The target is a DUF2384 domain-containing protein from Enterobacterales.

Target sequence: MRMFTPTQQRDESTLWRVVSFPPEGSIQLLELLKQGLPTDVIENIHQWTGINKADIVQIAGISGRQVSRRKNGPKTLSPEQSESIARLVRVMNAAIALFEDDKEQAIHWLTHPVRALGQTAPASLISTESGAIAVLNLIGRLEHGVFS

Starting minibinder sequence: SASADPIKNPSGIKRFVKSVRREVRVLKAKVANKKAPEDLSEEEKEDIQDGNNSLERALKKALKKKALTKKEVKEIEKLADDLEDILEEILKQ

This is the structural model for those sequences.
């Protein structure tokens, strides 16, 4: 099994910019995730991807009860929720980069069963760190071969 | 190919490279959608790896140029076609 990082992920990718993340590995990103992402990030992902907000929350593995639905609720996600959204963004960015910025092809691939992942849609694996790693490893293999 | 025209500027080269990569990667994804690692022989895996490495070396070289001749375009197209032929044969199994 290849190491997690063989995918050449660009911090300037379209989705990364839509959510306004600092560069991967930067102290600024760590501070942002610790403070909590603004709840608007989910709406931004929805607008850019076309995926409805409930599905984004489910794909990220965030409990629906943890995301405030009240007008007077928190304006930021918890650090844990923020890390889950960051994981989703990383995997989606990698898939978009794999298909050379063809987001429709990337979203289609993410949402349909893949035999190399045990006939599981990649999106269904993003809810955990180990599942996201499996998807990122497959993306890296597809960039360099198929199963290398 | 009768359509293998030279590419006269860097932005045209970038579009060409992007188009080639996407076409190949869609086909590689189709293989992964239908095949598990154990479904491919070691020779098949090596052929894909070698084809991808040859194509990517040529594409990276092209991205550093200001123009591509008709011959250079045809060379890249042949590398992509060779890799796609391997992938398509695997998909027929």
């Amino acid at each position: 099994m290849r190491m997690f990082t063989p995918t050449q992920q660009r911090d300037e990718s379209t989705l990364w910019r839509v959510v306004s993340f600092p560069p991967e590995g930067s102290i600024q990103l760590l501070e942002l995730l610790k403070q909590g992402l603004p709840t608007d990030v989910i709406e931004n992902i929805h607008q850019w991807t076309g995926i409805n907000k409930a599905d984004i929350v489910q794909i990220a593995g965030i409990s629906g009860r943890q995301v405030s639905r009240r007008k007077n609720g928190p304006k930021t996600l918890s650090p844990e929720q923020s890390e889950s959204i960051a994981r989703l963004v990383r995997v989606m960015n990698a898939a978009i980069a794999l298909f050379e910025d063809d987001k429709e092809q990337a979203i289609h691939w993410l949402t349909h069963p893949v035999r190399a992942l045990g006939q599981t849609a990649p999106a269904s694996l993003i809810s955990t760190e180990s599942g996201a790693i499996a998807v990122l490893n497959l993306i890296g293999r597809l960039e360099h071969g198929v199963f290398s | 190919s009768a359509s293998a025209d030279p590419i006269k500027n860097p932005s045209g080269i970038k579009r060409f490279v992007k188009s080639v990569r996407r076409e190949v990667r869609v086909l590689k994804a189709k293989v992964a959608n239908k095949k598990a690692p154990e479904d491919l022989s070691e020779e098949e895996k090596e052929d894909i790896q070698d084809g991808n490495n040859s194509l990517e070396r040529a594409l990276k070289k092209a991205l550093k140029k200001k123009a591509l001749t008709k011959k250079e375009v045809k060379e890249i197209e042949k590398l992509a076609d060779d890799l796609e032929d391997i992938l398509e044969e695997i998909l027929k199994q």

All structures and binding outcomes described here are computational predictions, and none has been measured experimentally.

## Candidate 1: K35F

Lys35, in a loop of the binder, only grazes the target's Arg115, Ala116 and Phe147. Replacing it with phenylalanine is predicted to improve binding, and this candidate becomes the current lead. The ring touches the same residues just as lightly, so its own contacts do not explain the gain. Binder Lys45, however, now rests against target Phe147, which suggests an indirect effect on how the loop and the following helix sit.

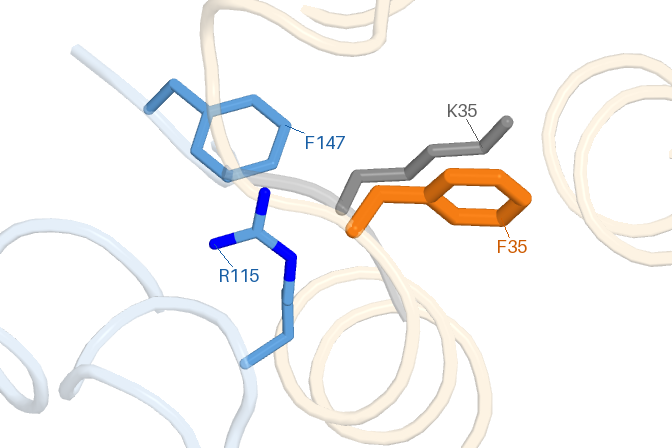
K35F beside target Arg115 and Phe147, with the old side chain in gray, the new one in orange and target residues in blue. The close-ups each come from a single predicted structure, whose polar contacts are dashed; a bond that most other predictions lack is treated as absent in the text.

## Candidate 2: N52H

Histidine replaces Asn52 in the binder's second helix, where the asparagine hydrogen-bonds to the backbone of target His144 and lies against Gly145. The modelled interaction gets weaker than in the current lead, so asparagine stays. Histidine keeps both contacts and adds packing against target His144. Its ring may fit this stretch of backbone less comfortably than a compact amide does.

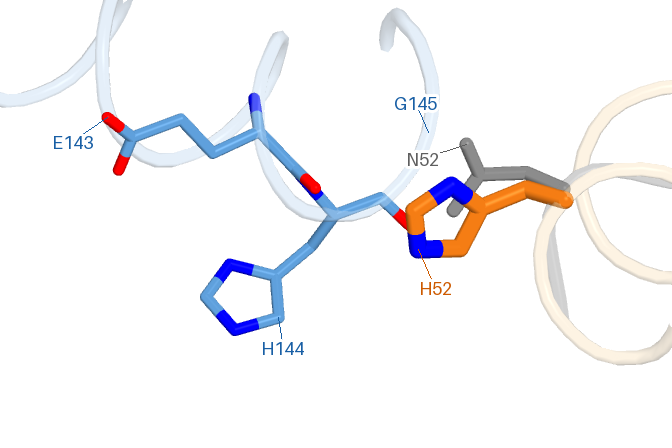
N52H with target Glu143, His144 and Gly145.

## Candidate 3: K45L

Binder Lys45, the second-helix residue resting against target Phe147, becomes leucine. The predicted effect is negative, and the change is dropped. Leucine still meets the ring, but binder Gln49 loses its hydrogen bond to the backbone of target His144. Lysine's long carbon chain may already supply enough nonpolar contact, while a branched replacement perhaps shifts the helix.

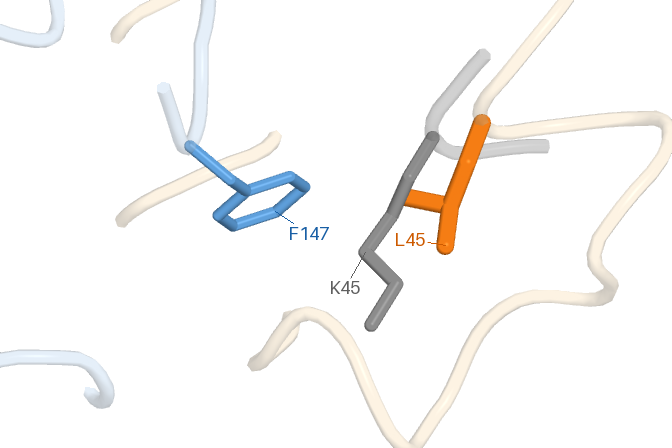
K45L next to target Phe147.

## Candidate 4: P37R

Pro37 of the binder loop, which also lies against target Phe147, is changed to arginine. This candidate is expected to be a weaker binder and is set aside. Arginine contacts Phe147 and hydrogen-bonds to its backbone, yet binder Lys45 loses touch with that residue. Proline's restraint on the loop may be worth more than the added bond.

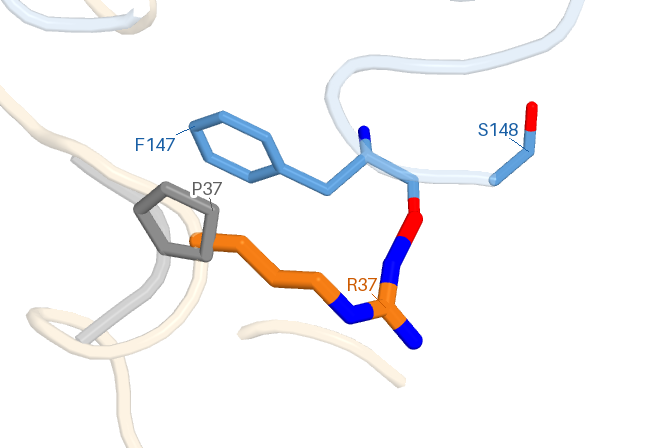
P37R with target Phe147 and Ser148.

## Candidate 5: P37L

Leucine now takes the place of the same binder proline against target Phe147. The modelled interface deteriorates sharply, and proline is retained. Leucine reaches target Phe147 and Ser148, but neighbouring contacts rearrange: binder Lys28 and Ile48 leave target Val146, binder Gln49 meets it, and Ile48 takes over from binder Lys45 at Phe147. Since both a charged and a hydrophobic replacement fare poorly, proline probably contributes through the shape it gives the loop.

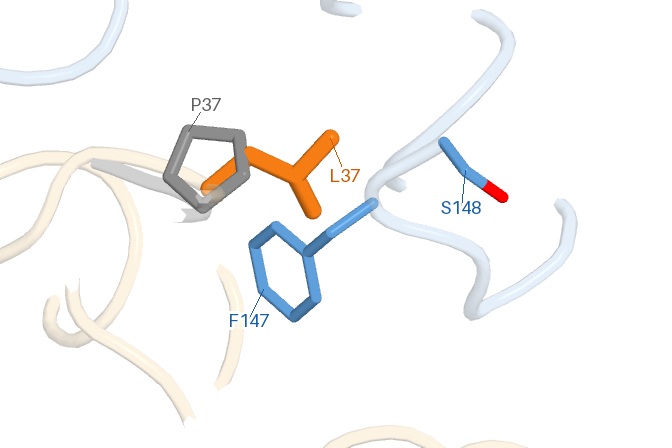
P37L with target Phe147 and Ser148.

## Candidate 6: R22S

In the binder's first helix, Arg22 hydrogen-bonds to the backbone of target Glu100 and lies along Glu100 and Asp102. Shortening it to serine is predicted to impair binding severely, so the current lead stands. The binder can no longer be placed reliably, leaving no new contacts to interpret. Serine presumably lacks both the reach and the positive charge that suit this acidic target loop.

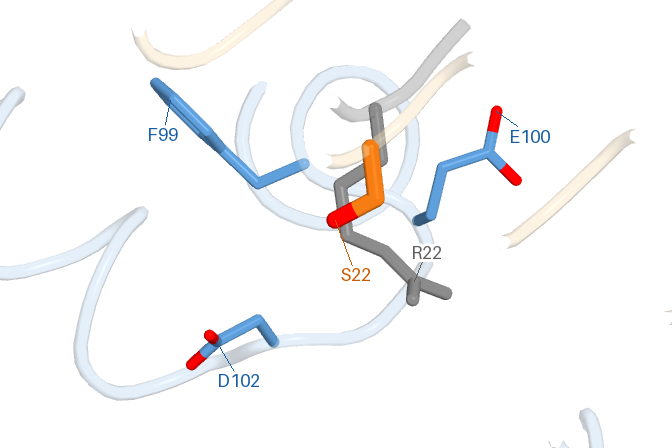
R22S near target Phe99, Glu100 and Asp102.

## Candidate 7: I48N

Asparagine is substituted for Ile48, which extends from the binder's second helix onto target Val146. The modelled interaction gets much weaker, and isoleucine is kept. Asparagine merely brushes target Gly145 and Val146, binder Lys28 loses Val146, and binder Arg22 loses its hydrogen bond to target Glu100. A polar amide is probably a poor substitute in this nonpolar contact, and it also favors helices less.

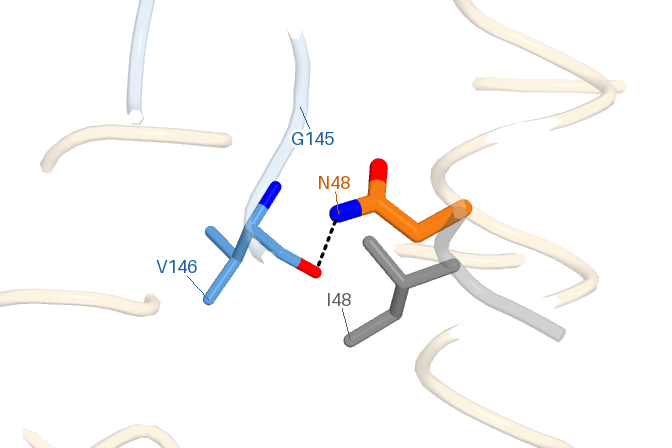
I48N beside target Gly145 and Val146.

## Candidate 8: N33W

Asn33, late in the binder's first helix, becomes tryptophan. The asparagine hydrogen-bonds to target Trp109, while its backbone bonds to that of target Arg115. The predicted effect is strongly negative, and the change is discarded. Tryptophan preserves the backbone bond and spreads over target His108, Trp109 and Val114, but the hydrogen bond to Trp109 disappears and contacts shift along the helix. The added bulk apparently cannot replace a small, well-placed polar group.

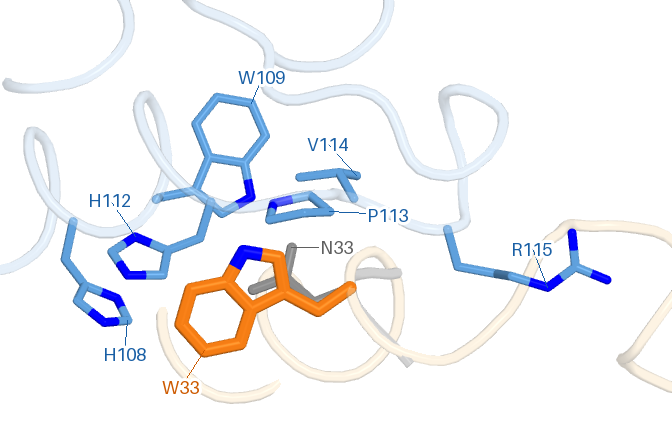
N33W among target His108, Trp109, His112, Pro113, Val114 and Arg115.

## Candidate 9: V26M

Methionine replaces Val26, a first-helix binder residue nestled against target Phe99 and Gln105. The modelled interface deteriorates, leaving the current lead in place. Methionine keeps the contact with Gln105 but loses Phe99. A long, flexible side chain seems less able than one branched near the backbone to hold nonpolar surface against that ring.

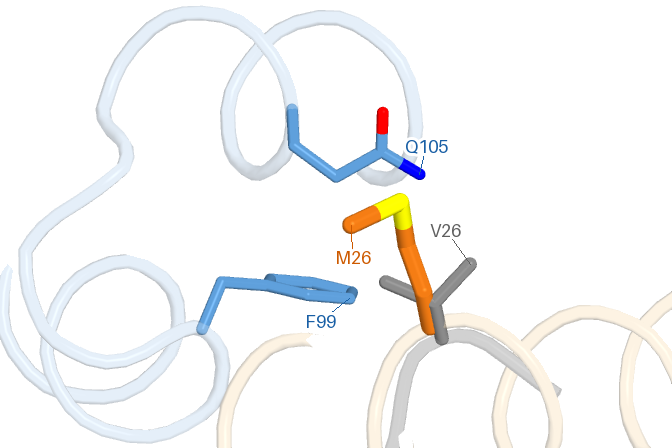
V26M with target Phe99 and Gln105.

## Candidate 10: A29D

One helical turn further along, binder Ala29 sets its methyl group against target Phe99. With aspartate here, the candidate is expected to be a far weaker binder and is not carried forward. No dependable bound arrangement emerges. A likely cause is that a larger, charged group would have to shed its water in a tight, nonpolar space.

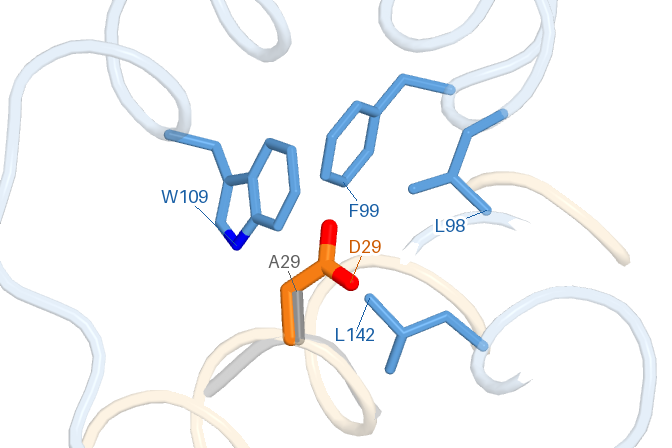
A29D laid onto the current lead's pose, with target Leu98, Phe99, Trp109 and Leu142.

## Candidate 11: A36Q

Ala36, a binder loop residue touching target Arg115, is changed to glutamine. This is predicted to impair binding greatly, and alanine remains. Glutamine still touches Arg115, while binder Lys45 loses its contact with target Phe147. The longer side chain may disturb the loop, although the contacts do not account for so large an effect.

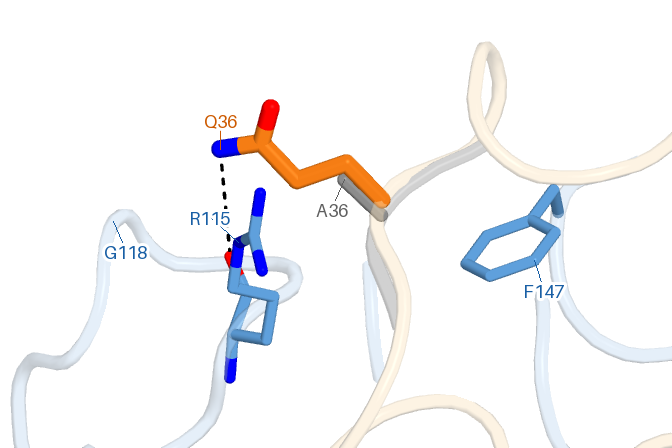
A36Q near target Arg115, Gly118 and Phe147.

## Candidate 12: N53Y

Tyrosine replaces Asn53 of the binder's second helix, which makes only glancing contact with target His144. The modelled interaction gets far weaker, so the change is dropped. Tyrosine finds no consistent partner on the target. Binder Lys45 also loses target Phe147, and binder Gln49 its hydrogen bond to target His144, suggesting that even a peripheral position can influence how the helix is seated.

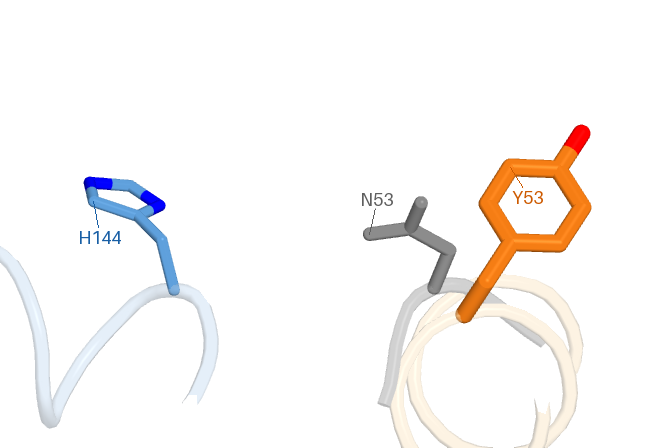
N53Y next to target His144.

## Candidate 13: A36Y

Binder Ala36, in the loop against target Arg115, this time becomes tyrosine. The predicted effect is negative, though less so than with glutamine, and alanine is again retained. Tyrosine keeps the contact, but binder Asp39 loses its salt bridge to Arg115. Binder Val31 also leaves target Phe147, and binder Arg22 loses its hydrogen bond to target Glu100. Alanine seems to suit the loop, but size alone cannot explain why the larger replacement costs less.

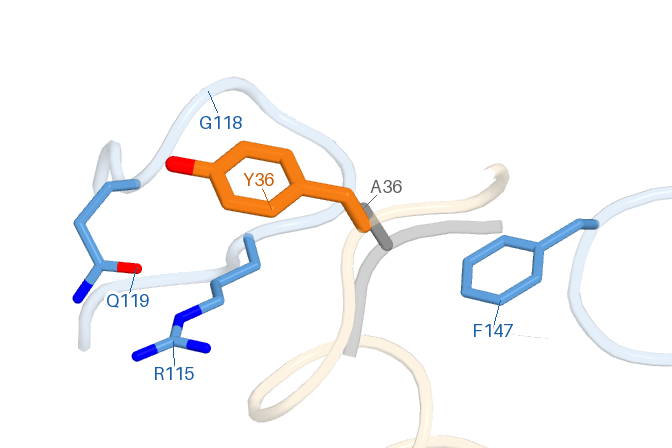
A36Y with target Arg115, Gly118, Gln119 and Phe147.

## Candidate 14: V26I

Binder Val26, in contact with target Phe99 and Gln105, is changed to isoleucine. The modelled interface improves, and the current lead now carries V26I+K35F. Isoleucine holds both contacts, while binder Arg22 trades its hydrogen bond to the backbone of target Glu100 for a salt bridge with target Asp102. Unlike methionine, isoleucine preserves valine's branching while adding a carbon, which probably fills the space better without giving up Phe99.

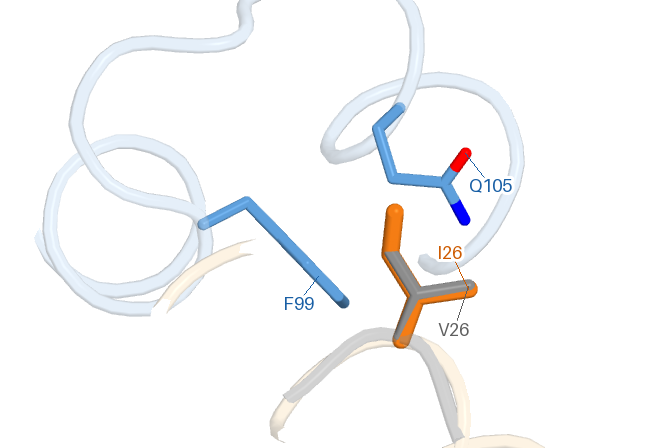
V26I with target Phe99 and Gln105.

## Candidate 15: R21Q

Glutamine replaces Arg21, which runs from the binder's first helix alongside target Glu100. The result is expected to be a weaker binder than the current lead, so arginine stays. Glutamine maintains the contact, and others appear elsewhere, including a hydrogen bond from binder Arg25 to the backbone of target Ala97. Losing a positive charge beside the acidic loop plausibly outweighs these additions.

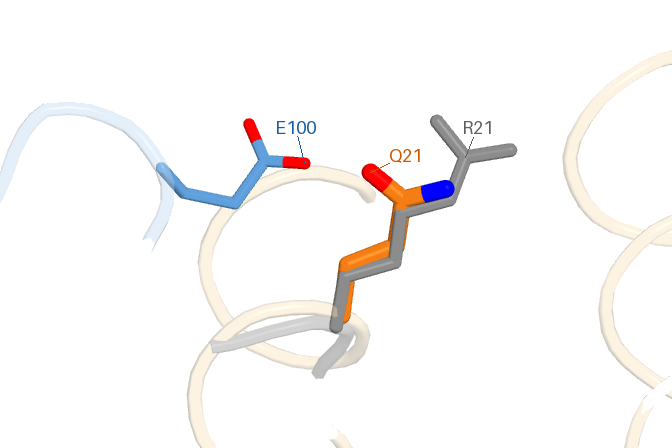
R21Q beside target Glu100.

## Candidate 16: R25F

Arg25, in the binder's first helix, hydrogen-bonds to the backbone of target Leu98, lies against Leu98 and Glu143, and forms a salt bridge with Glu100. When it becomes phenylalanine, the modelled interface deteriorates drastically, and the change is rejected. The prediction yields no trustworthy placement of the binder. The likely reason is that a phenyl ring offers neither the charge nor the hydrogen-bond donors suited to this site.

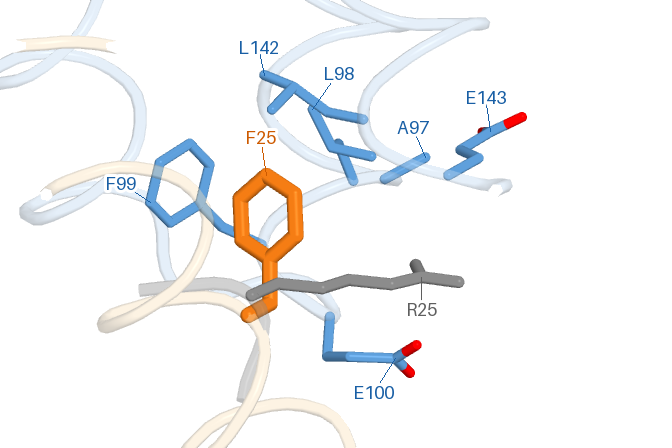
R25F among target Ala97, Leu98, Phe99, Glu100, Leu142 and Glu143.

## Candidate 17: Q49L

Leucine is substituted for Gln49, which hydrogen-bonds from the binder's second helix to the backbone of target His144. The change is predicted to impair binding and is not kept. Leucine only skims target His144 and Ser148, and binder Val31 loses target Phe147. A polar contact seems to have been surrendered for little packing in return.

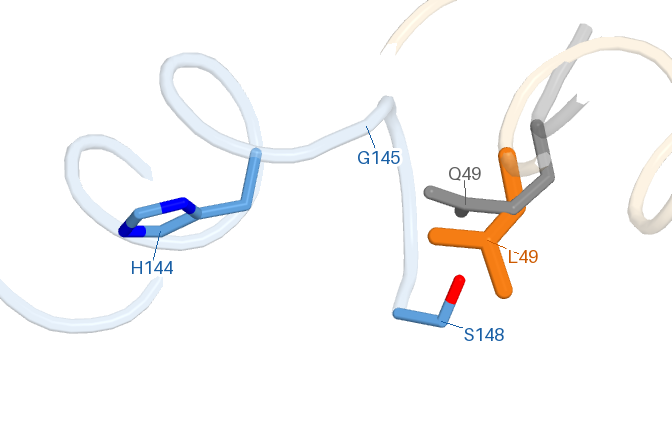
Q49L near target His144, Gly145 and Ser148.

## Candidate 18: K28L

Lys28 of the binder's first helix becomes leucine. The lysine hydrogen-bonds to the backbones of target Leu142 and Gly145, and lies against both residues and Val146. The modelled interaction gets stronger, making this candidate the current lead.

Leucine gives up the hydrogen bonds and settles against target Leu142 and Phe147. Binder Ala32 and Ile48 gain contacts with target Leu142 and Gly145, respectively, and a salt bridge to target Glu100 passes from binder Arg25 to Arg21. Hydrophobic packing here probably outweighs bonds that require partly burying a charge.

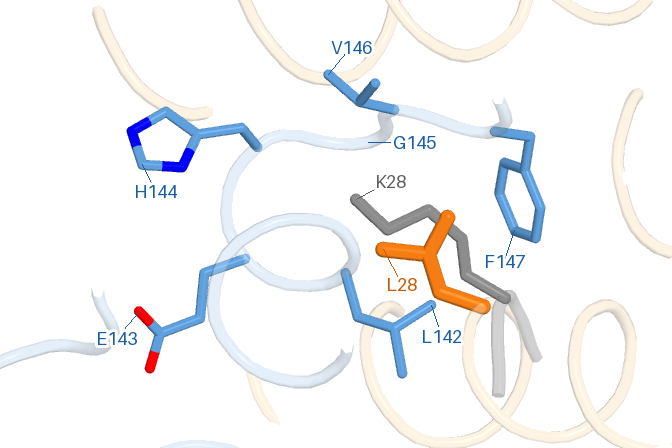
K28L with target Leu142, Glu143, His144, Gly145, Val146 and Phe147.

## The final design and the target's preferences

The best design overall is candidate 18, which carries V26I+K28L+K35F. It is expected to be a much stronger binder than the starting design, and its interface is predicted with confidence.

Final sequence: SASADPIKNPSGIKRFVKSVRREVRILLAKVANKFAPEDLSEEEKEDIQDGNNSLERALKKALKKKALTKKEVKEIEKLADDLEDILEEILKQ

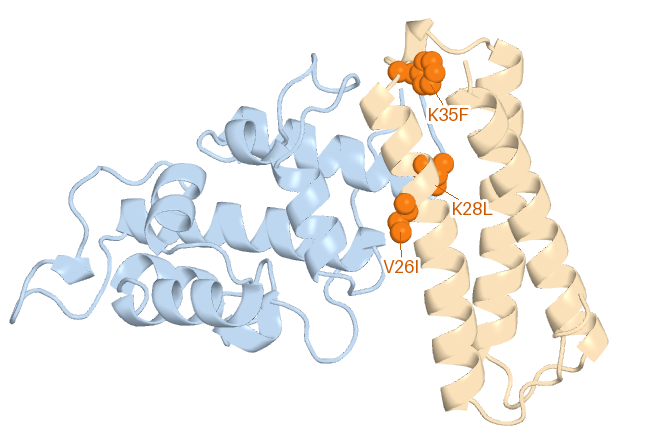
The final complex, with the target in pale blue, the binder in pale orange and the side chains of V26I+K28L+K35F as orange spheres.

The predictions favor a first helix that is positively charged where it faces the target's acidic Glu100, Asp101 and Asp102. Binder Lys18, Arg21, Arg22 and Arg25 supply that charge, and each neutral replacement tried for an arginine is predicted to impair binding, most severely at 22 and 25. Further along, the preference turns nonpolar: branched Ile26 and small Ala29 against target Phe99, and Leu28 against target Leu142 and Phe147.

Around the binder loop, the models favor Asn33 for its hydrogen bond to target Trp109, Ala36 and Asp39 beside target Arg115, and Pro37 against target Phe147, with Phe35 apparently helping indirectly. On the second helix, they prefer Lys45 and hydrophobic Ile48 near target Phe147, and the amides Gln49 and Asn52 along the target's C-terminal stretch.

The predictions argue against an acidic group at binder position 29, a polar one at 48, loss of the loop proline, and bulkier side chains at 33, 36, 52 or 53. Added contacts alone are a poor guide, since the modelled gains come from nonpolar changes at particular positions that leave the basic patch and the loop's alanine and proline intact.